User: I have a nanobody (a single-domain antibody) and the protein it is designed to bind.
Target, an NYN domain-containing protein from Archaea: MQWSWKKNKIEGENIPIKTSEEMFNEAMEKGKVVAKRNAERSKRIRELREQLNQIVTKSTFAGSQYDKESFAAQAQGLKRQIEALEATVD
Starting nanobody: DVQLQESGGGLVQAGGSLRLSCAASGSISSFFAIGWWRQAPGKEREFVARIDFEGNIELADSVKGRFTISIDSAENTLALQMNRLKPEDTAVYYCFAFLDSYYWGQGTQVTVSS

This is the structural model for those sequences.
């Protein structure tokens, strides 16, 4: 018996070889997990964008420049959260 | 800081049209909103129109169907097309931008003669 660097064979042991069907099924399951996580991320981004839209509306008619600038800070915070989610990769 | 400069104001007869422009020093695509307010003599400022970061347009009821707001991304300008102008539209028109603060232009005078 001999070790093969690329096969990692050990005396009395073999590295399992996946069938074409097993490789296909595993790829399909990984695709489902990725799709679910992307959908959840998209939903959260939509929720944050809705909050940002509400801030835009409120700030438009705020009575003072101080209140408008407070809304600006809130909008920047929401933008950072959206950007963080958009940068996320599985 | 964002700087805003309006242009295109002037004198026009009732029923006429004008097109206002607002040039911005910062990229308009980065703003949360950009739009127009106006102030007639002896009156408080009045909201006219806004485009937000989603592309949603809001117009004051008094100008719906007559005014159109748009962005030219290539020129980095905001426009207000004003049709069927009325004497009641006479005002100084101010461009505004919402980002890390509220920024205002200096205003452009629009006068509509009866």
């Amino acid at each position: 018996m001999q070790w093969s660097w690329k096969k990692n064979k050990i005396e009395g042991e073999n590295i399992p070889i996946k069938t074409s069907e097993e490789m296909f099924n595993e790829a399909m399951e990984k695709g489902k997990v990725v799709a679910k996580r992307n959908a959840e991320r998209s939903k959260r981004i939509r929720e944050l964008r809705e909050q940002l839209n509400q801030i835009v509306t409120k700030s438009t008619f705020a009575g003072s420049q101080y209140d408008k600038e407070s809304f600006a800070a809130q909008a920047q915070g929401l933008k950072r959260q959206i950007e963080a989610l958009e940068a996320t990769v599985d | 800081d964002v700087q805003l400069q309006e242009s295109g104001g002037g004198l026009v007869q009732a029923g006429g049209s004008l097109r206002l422009s607002c040039a911005a020093s910062g990229s308009i695509s980065s703003f949360f909103a950009i739009g127009w307010w106006r102030q007639a003599p002896g009156k408080e400022r009045e909201f006219v129109a806004r485009i937000d970061f989603e592309g949603n347009i809001e117009l004051a009821d008094s100008v719906k169907g007559r005014f159109t707001i748009s962005i030219d991304s290539a020129e980095n300008t905001l426009a207000l097309q004003m049709n069927r102008l009325k004497p009641e539209d006479t005002a100084v028109y101010y461009c505004f931008a919402f980002l890390d603060s509220y920024y205002w232009g200096q205003g452009t005078q629009v006068t509509v003669s009866s």
Where do the two meet?

Advisor: Residues are numbered sequentially along each chain as shown. Everything said here about structure and binding comes from computational prediction; nothing has been measured. In the model, the nanobody sits on a helical surface of the target. CDR1 contributes F32, which lies against the target's L52, A75, Q76 and K79. CDR2 contributes R50, F53 and E54, with E54 forming a salt bridge to the target's R49. CDR3 contributes F98, S101 and Y102. Two framework residues, W37 and F47, rest on the target's T60 and F61.

User: Trial 1 is F32→W + Y102→S on the starting design. Does that pair of replacements sacrifice binding strength?

Advisor: F32 contacts the target's L52, A75, Q76 and K79. Y102, in CDR3, packs against the target's S59 and K68, and its side chain hydrogen-bonds to S59 and to the backbone of T60. Its own backbone also bonds to Q65. Yes, predicted strength is sacrificed, by a large margin, and the starting design stays the best. The model finds no reliable pose, so there are no new contacts to read. Serine is small and has no ring, which may hurt, but this trial cannot divide the blame between the two replacements.

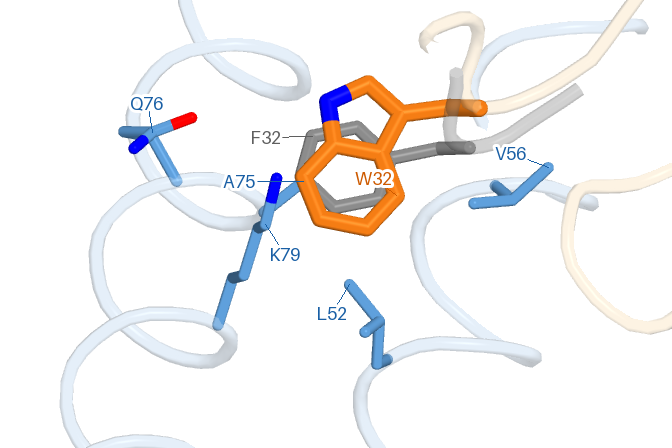
F32→W on the nanobody, with the old side chain in gray, the new one in orange and the target's L52, V56, A75, Q76 and K79 in blue. Throughout, dashed lines are the polar contacts of just the one model drawn; the description keeps to bonds found in a majority of the models.

User: Trial 2 is Y102→F alone. Is this variant a poorer binder of the target than the best design so far?

Advisor: The contacts at stake are those just described: packing on the target's S59 and K68, and hydrogen bonds to S59, T60 and Q65. Yes, it is predicted to be a plainly poorer binder, so the starting design is kept. F102 still packs on S59 and K68, but all those hydrogen bonds are gone. Phenylalanine has no hydroxyl, so the side-chain bonds cannot form, and that probably contributes to the loss. Elsewhere, the binder's F32 gains the target's V56, while W37 loses F61 and F98 loses I55.

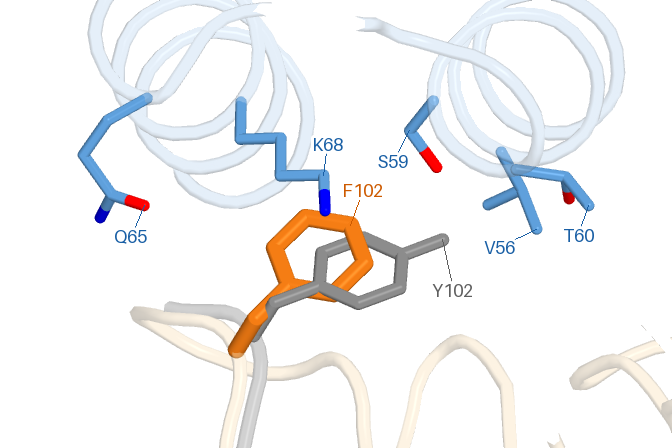
Y102→F on the nanobody, with the target's V56, S59, T60, Q65 and K68.

User: Trial 3 is D100→Y. Would that be considered an affinity-maturing change?

Advisor: D100 is in CDR3, and in the starting design it makes only slight contact with the target's A72 and Q76. No, predicted affinity stays about flat, and the starting design is retained. Y100 now packs on Q76, while the nearby F98 loses its contact with the target's I55. A larger aromatic side chain gives this position more to touch with, but the modest gain may be offset by the loss nearby.

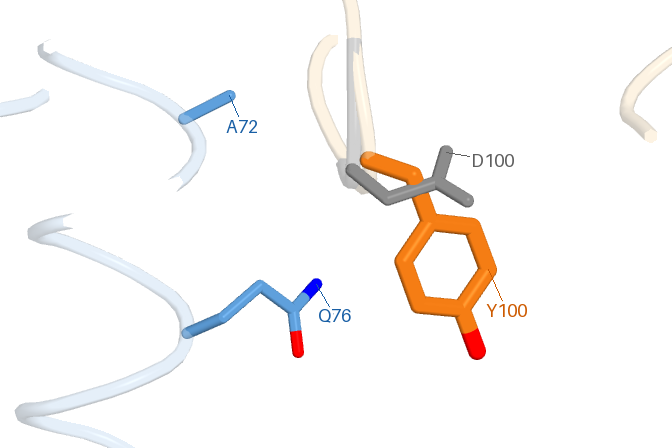
D100→Y on the nanobody, with the target's A72 and Q76.

User: Trial 4 is F32→W by itself. Could you give me your best estimate of whether it strengthens, weakens or preserves binding?

Advisor: F32 still starts from its packing on the target's L52, A75, Q76 and K79. It weakens predicted binding, by a large margin, and is not carried forward. W32 packs on L52, V56, A75 and K79 but no longer on Q76. The binder's R50 gains a hydrogen bond to T57 and packing on T60. Against that, E54 loses its salt bridge to R49, W37 loses F61 and F98 loses I55. Tryptophan is bulkier than phenylalanine, and the space here may not suit it. By prediction, this replacement is damaging without any help from Y102→S, whose own share in trial 1 remains unknown.

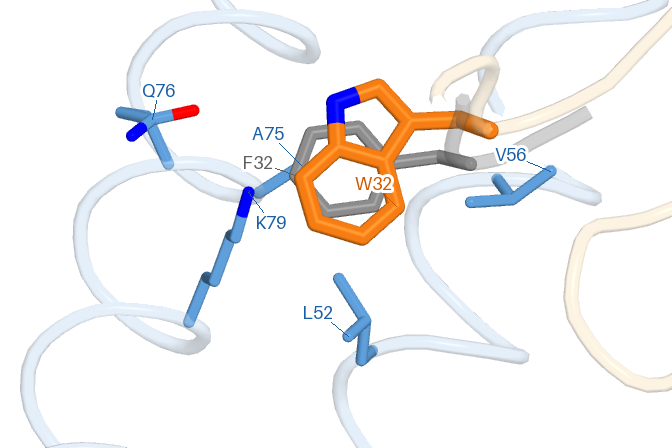
F32→W on the nanobody, with the target's L52, V56, A75, Q76 and K79.

User: Trial 5 is F32→L + F53→I, still on the starting design. Any binding benefit from that?

Advisor: F32 has the contacts already given. F53, in CDR2, packs on the target's R49, L52, N53 and V56. None; the pair is a predicted liability, and a large one, so the starting design stands. No dependable pose emerges, and the new side chains cannot be placed. Both replacements keep a greasy side chain but remove an aromatic ring, which may leave the surface less well covered. Which of the two matters more is not resolved.

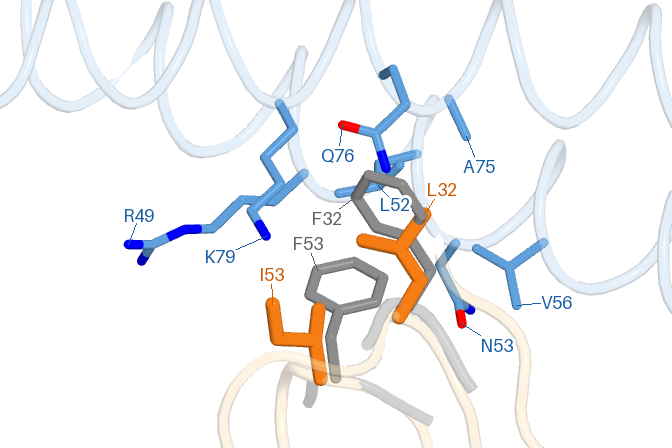
F32→L and F53→I on the nanobody, with the target's R49, L52, N53, V56, A75, Q76 and K79.

User: Trial 6 is F32→Y. Is it tolerated without loss of affinity?

Advisor: The old residue is the same F32, lying on the target's L52, A75, Q76 and K79. Yes, it is tolerated, with predicted affinity about unchanged; the starting design remains the reference. Y32 keeps every one of those contacts and adds a hydrogen bond to Q76. The binder's W104, a framework residue, also gains a hydrogen bond to Q65 and packing on K68. Tyrosine is close to phenylalanine in size and keeps the ring, which probably explains why it is accepted. The extra contacts bring no predicted gain.

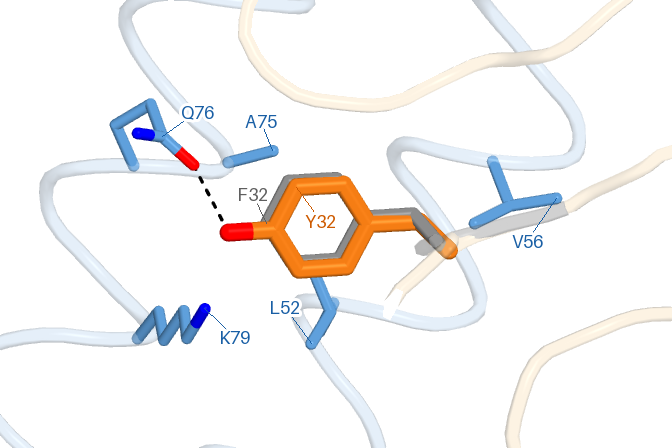
F32→Y on the nanobody, with the target's L52, V56, A75, Q76 and K79.

User: Trial 7 is L99→A + S101→G, both in CDR3. Does the pair sacrifice binding strength?

Advisor: L99 only grazes the target's A72 and Q76, while S101 hydrogen-bonds to E69. No, predicted strength improves, and this variant becomes the best design so far. A99 touches as lightly as L99 did, and G101 sits loosely near E69 and A72. The S101 bond is gone, but the backbone of the binder's Y102 now hydrogen-bonds to E69. W104 gains a hydrogen bond to Q65 and packing on K68, though trial 6 shows the same W104 gains without any improvement. Two smaller side chains may let the loop settle closer, but the trial does not say which replacement helps.

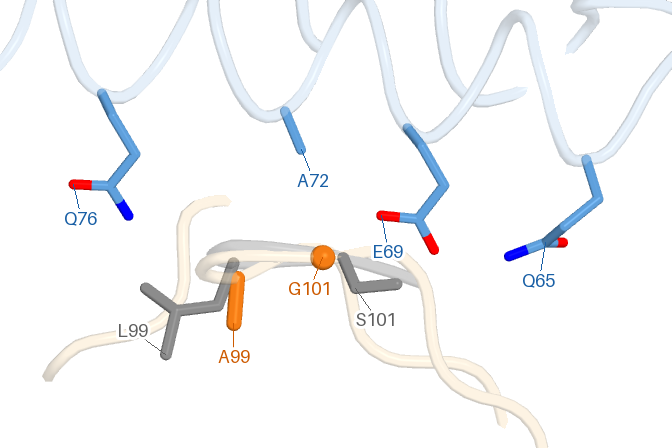
L99→A and S101→G on the nanobody, with the target's Q65, E69, A72 and Q76.

User: Trial 8 puts F98→N on that new best design. Is it a poorer binder than the best design so far?

Advisor: F98, in CDR3, packs on the target's I55, V56, S59, F71, A72 and A75, a mostly greasy patch. Yes, it is predicted to be a far poorer binder, and the best design from trial 7 is kept. The model gives no trustworthy pose, so no contacts can be assigned to N98. Asparagine is polar, and a polar side chain is likely a poor match for such a patch.

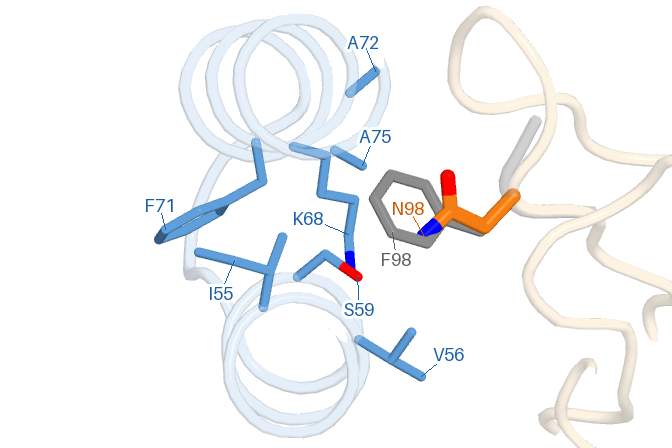
F98→N on the nanobody, laid onto the earlier design's pose, with the target's I55, V56, S59, K68, F71, A72 and A75.

User: Trial 9 tries F98→I at the same position. Would that be considered an affinity-maturing change?

Advisor: The starting point is the same F98, on the same greasy patch. Yes, it is predicted to mature affinity, and it becomes the best design so far, on top of A99 and G101. I98 packs on the target's S59, T60 and A72, a smaller footprint than before. Around it, the binder's F32 gains V56, and R50 gains packing and a hydrogen bond to T57. R50 also loses V56, W37 loses T60 and F53 loses R49. Isoleucine keeps the position greasy, which fits, but the contacts do not clearly explain why it ranks above phenylalanine.

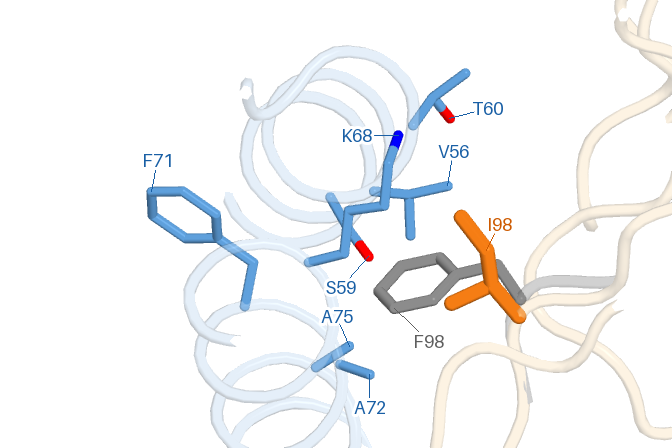
F98→I on the nanobody, with the target's V56, S59, T60, K68, F71, A72 and A75.

User: Trial 10 is F32→Y + Y102→F on this design. What is your best estimate: does it strengthen, weaken or preserve binding?

Advisor: F32 now packs on the target's L52, V56, A75, Q76 and K79. Y102 packs on S59, T60 and K68, its side chain bonds to the backbone of T60, and its own backbone bonds to Q65 and E69. It preserves predicted binding, roughly, so the design from trial 9 stays the best. Y32 keeps its packing and adds a hydrogen bond to Q76. F102 loses the side-chain bond and the T60 packing but keeps both backbone bonds. Y102→F alone is worse in trial 2, where the backbone bond to Q65 also disappears. Here the tyrosine at 32 or the changed loop may compensate; the trial cannot tell which.

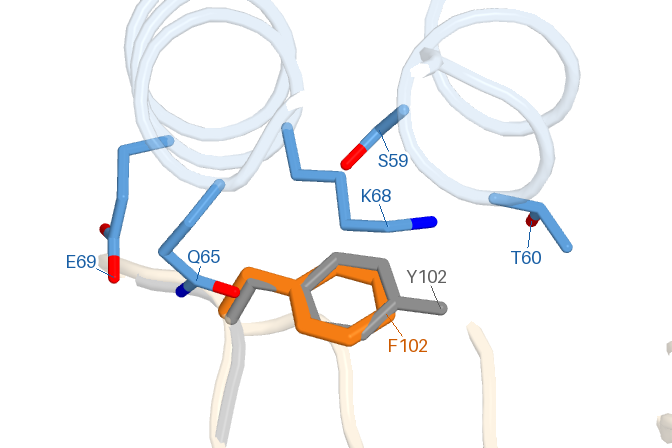
Y102→F on the nanobody, with the target's S59, T60, Q65, K68 and E69.

User: Trial 11 is F32→H + Y102→D. Any binding benefit from these?

Advisor: Both old residues have the contacts listed for trial 10. None; it is a predicted liability, and a severe one, so the best design does not change. No stable arrangement is predicted, and the new contacts are unknown. Histidine is more polar than phenylalanine, while aspartate lacks a ring and carries a negative charge. Either could plausibly hurt, and the two are not separated.

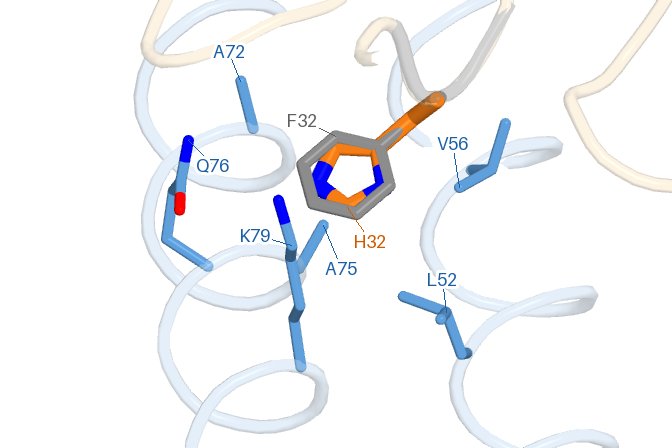
F32→H on the nanobody, laid onto the earlier design's pose, with the target's L52, V56, A72, A75, Q76 and K79.

User: Trial 12 is N56→I + I98→F. Is that tolerated without loss of affinity?

Advisor: N56, in CDR2, only brushes the target's N53. I98 packs on S59, T60 and A72. No, predicted affinity is lost, heavily, and the best design keeps N56 and I98. I56 finds no steady partner. F98 spreads over V56, S59, F71, A72 and A75, yet the binder's W37 loses F61, R50 loses its packing on T57, and D52 loses a hydrogen bond to N53. Phenylalanine may be too large here now, which agrees in direction with trial 9, but N56→I could share the blame. A wider footprint at position 98 clearly does not guarantee a better prediction.

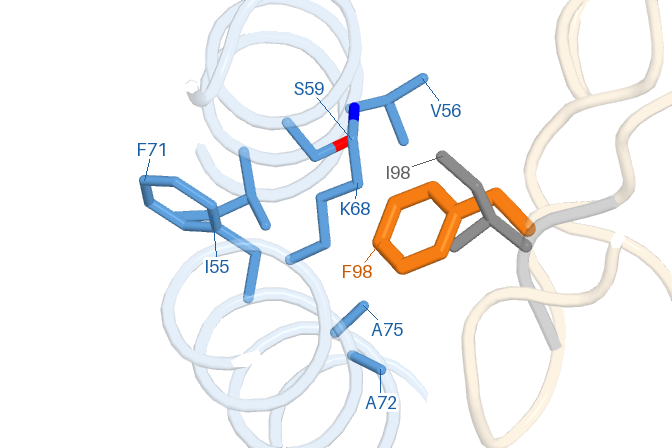
I98→F on the nanobody, with the target's I55, V56, S59, K68, F71, A72 and A75.

User: Trial 13 is I98→L alone. Does it sacrifice binding strength?

Advisor: I98 rests on the target's S59, T60 and A72. Yes, predicted strength is sacrificed, by a wide margin, and I98 stays. L98 packs on V56 and S59, losing T60 and A72, and the binder's D52 again loses its hydrogen bond to N53. Leucine is as greasy as isoleucine and the same size, but branches differently, so the shape of the side chain probably matters here.

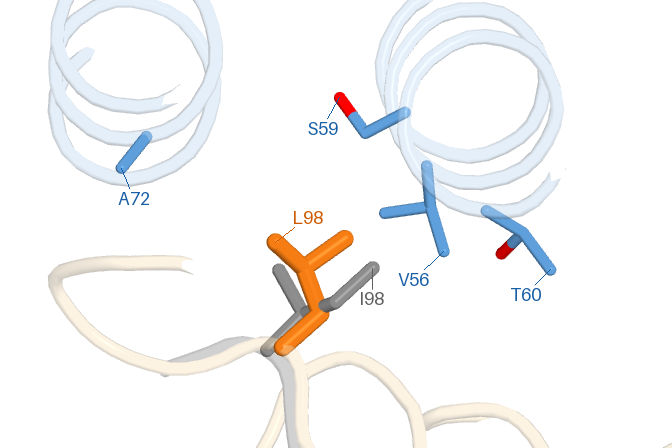
I98→L on the nanobody, with the target's V56, S59, T60 and A72.

User: Trial 14 is D52→L. Is the variant a poorer binder than the best design so far?

Advisor: D52 is in CDR2 and hydrogen-bonds to the target's N53. Yes, far poorer by prediction, and D52 is retained. The modelled complex is too uncertain to give L52 any contacts. Leucine is greasy and uncharged, and cannot replace aspartate's polar role, which may be part of the reason.

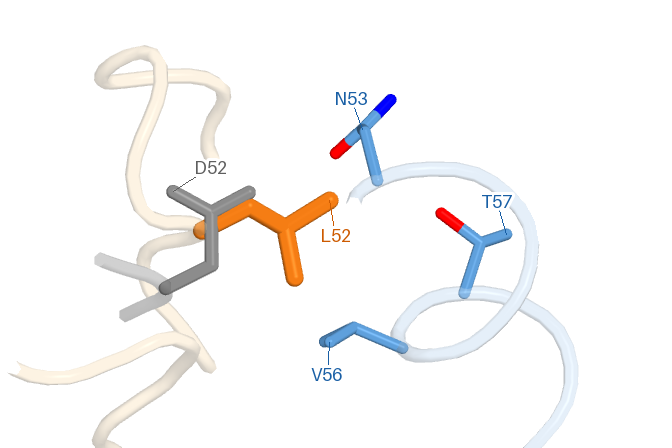
D52→L on the nanobody, with the target's N53, V56 and T57.

User: Trial 15 is F53→Y. Would that be considered an affinity-maturing change?

Advisor: F53 packs on the target's L52, N53 and V56. No, predicted affinity stays about flat, so F53 is kept. Y53 holds on to L52 and N53 and adds a hydrogen bond to N53, but gives up V56. The binder's D52 loses its bond to N53, and E54 loses its salt bridge to R49. The new bond may offset these losses. It also suggests that losing the D52 bond need not be ruinous, so that bond may not fully explain trial 14.

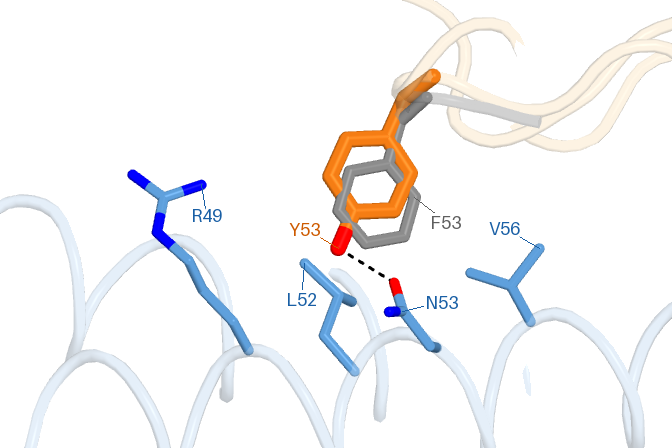
F53→Y on the nanobody, with the target's R49, L52, N53 and V56.

User: Trial 16 is F96→V + G101→E. Does it strengthen, weaken or preserve binding, by your best estimate?

Advisor: F96, in CDR3, packs on the target's T60, and G101 lies loosely near E69 and A72. It weakens predicted binding, by a large margin, and the design from trial 9 remains the best. The pose is lost, along with any view of new contacts. Glutamate would bring a negative charge close to the target's E69, also negative, so repulsion is a likely factor. Valine is smaller than phenylalanine and has no ring, and its share is unknown.

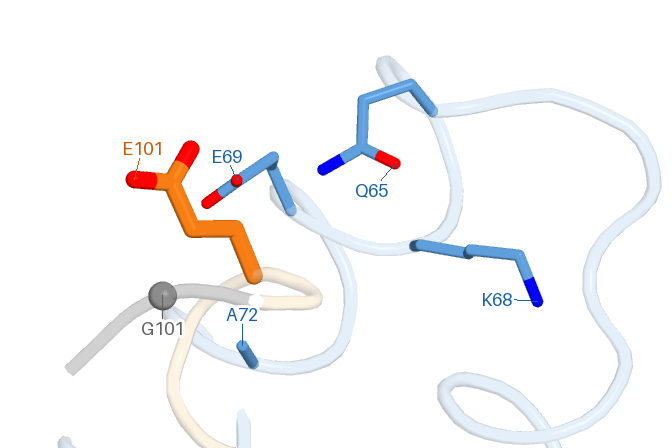
G101→E on the nanobody, laid onto the earlier design's pose, with the target's Q65, K68, E69 and A72.

User: Which design comes out on top, then?

Advisor: The one from trial 9, which carries L99→A, S101→G and F98→I. It is predicted to bind far better than the starting design.
Final nanobody: DVQLQESGGGLVQAGGSLRLSCAASGSISSFFAIGWWRQAPGKEREFVARIDFEGNIELADSVKGRFTISIDSAENTLALQMNRLKPEDTAVYYCFAIADGYYWGQGTQVTVSS

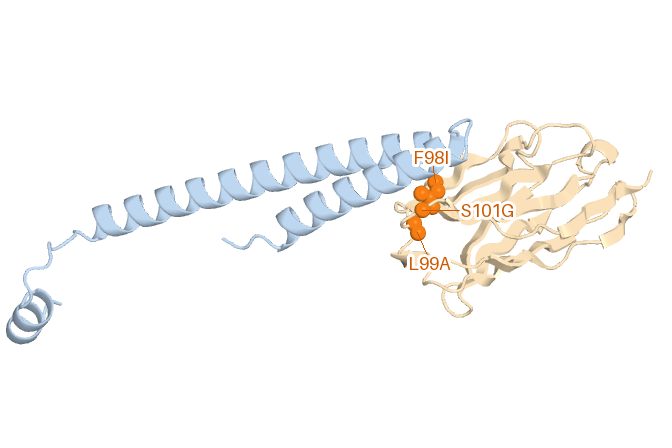
The whole final complex, with the target in pale blue, the nanobody in pale orange and the side chains that differ from the start as orange spheres.

User: What does this target want from a binder?

Advisor: The predictions favor a flat aromatic at position 32, over the target's L52, V56, A75, Q76 and K79. Phenylalanine and tyrosine both serve; tryptophan does not. Leucine and histidine appear only in failed pairs, so they are doubtful rather than excluded.

Position 98 favors isoleucine, against the target's S59, T60 and A72. Phenylalanine is workable but ranks lower, while leucine and asparagine are strongly disfavored. Greasiness seems to be needed, but shape counts too.

At 102, tyrosine is the safest choice: its ring packs by S59 and K68, and its hydroxyl can hydrogen-bond. Phenylalanine costs predicted affinity in one setting and is neutral in another, alongside F32→Y. Serine and aspartate appear only in failed pairs.

In CDR2, position 53 accepts phenylalanine or tyrosine near L52, N53 and V56, and position 52 favors aspartate over leucine. Around 99 and 101, small residues look favorable as a pair, and a negative charge near E69 looks risky. Position 100, at the edge, seems indifferent to aspartate or tyrosine.

The broader lesson is to match size, shape and polarity to each spot, and not to assume that more contacts mean stronger predicted binding. Whether any of these designs really binds is still unknown.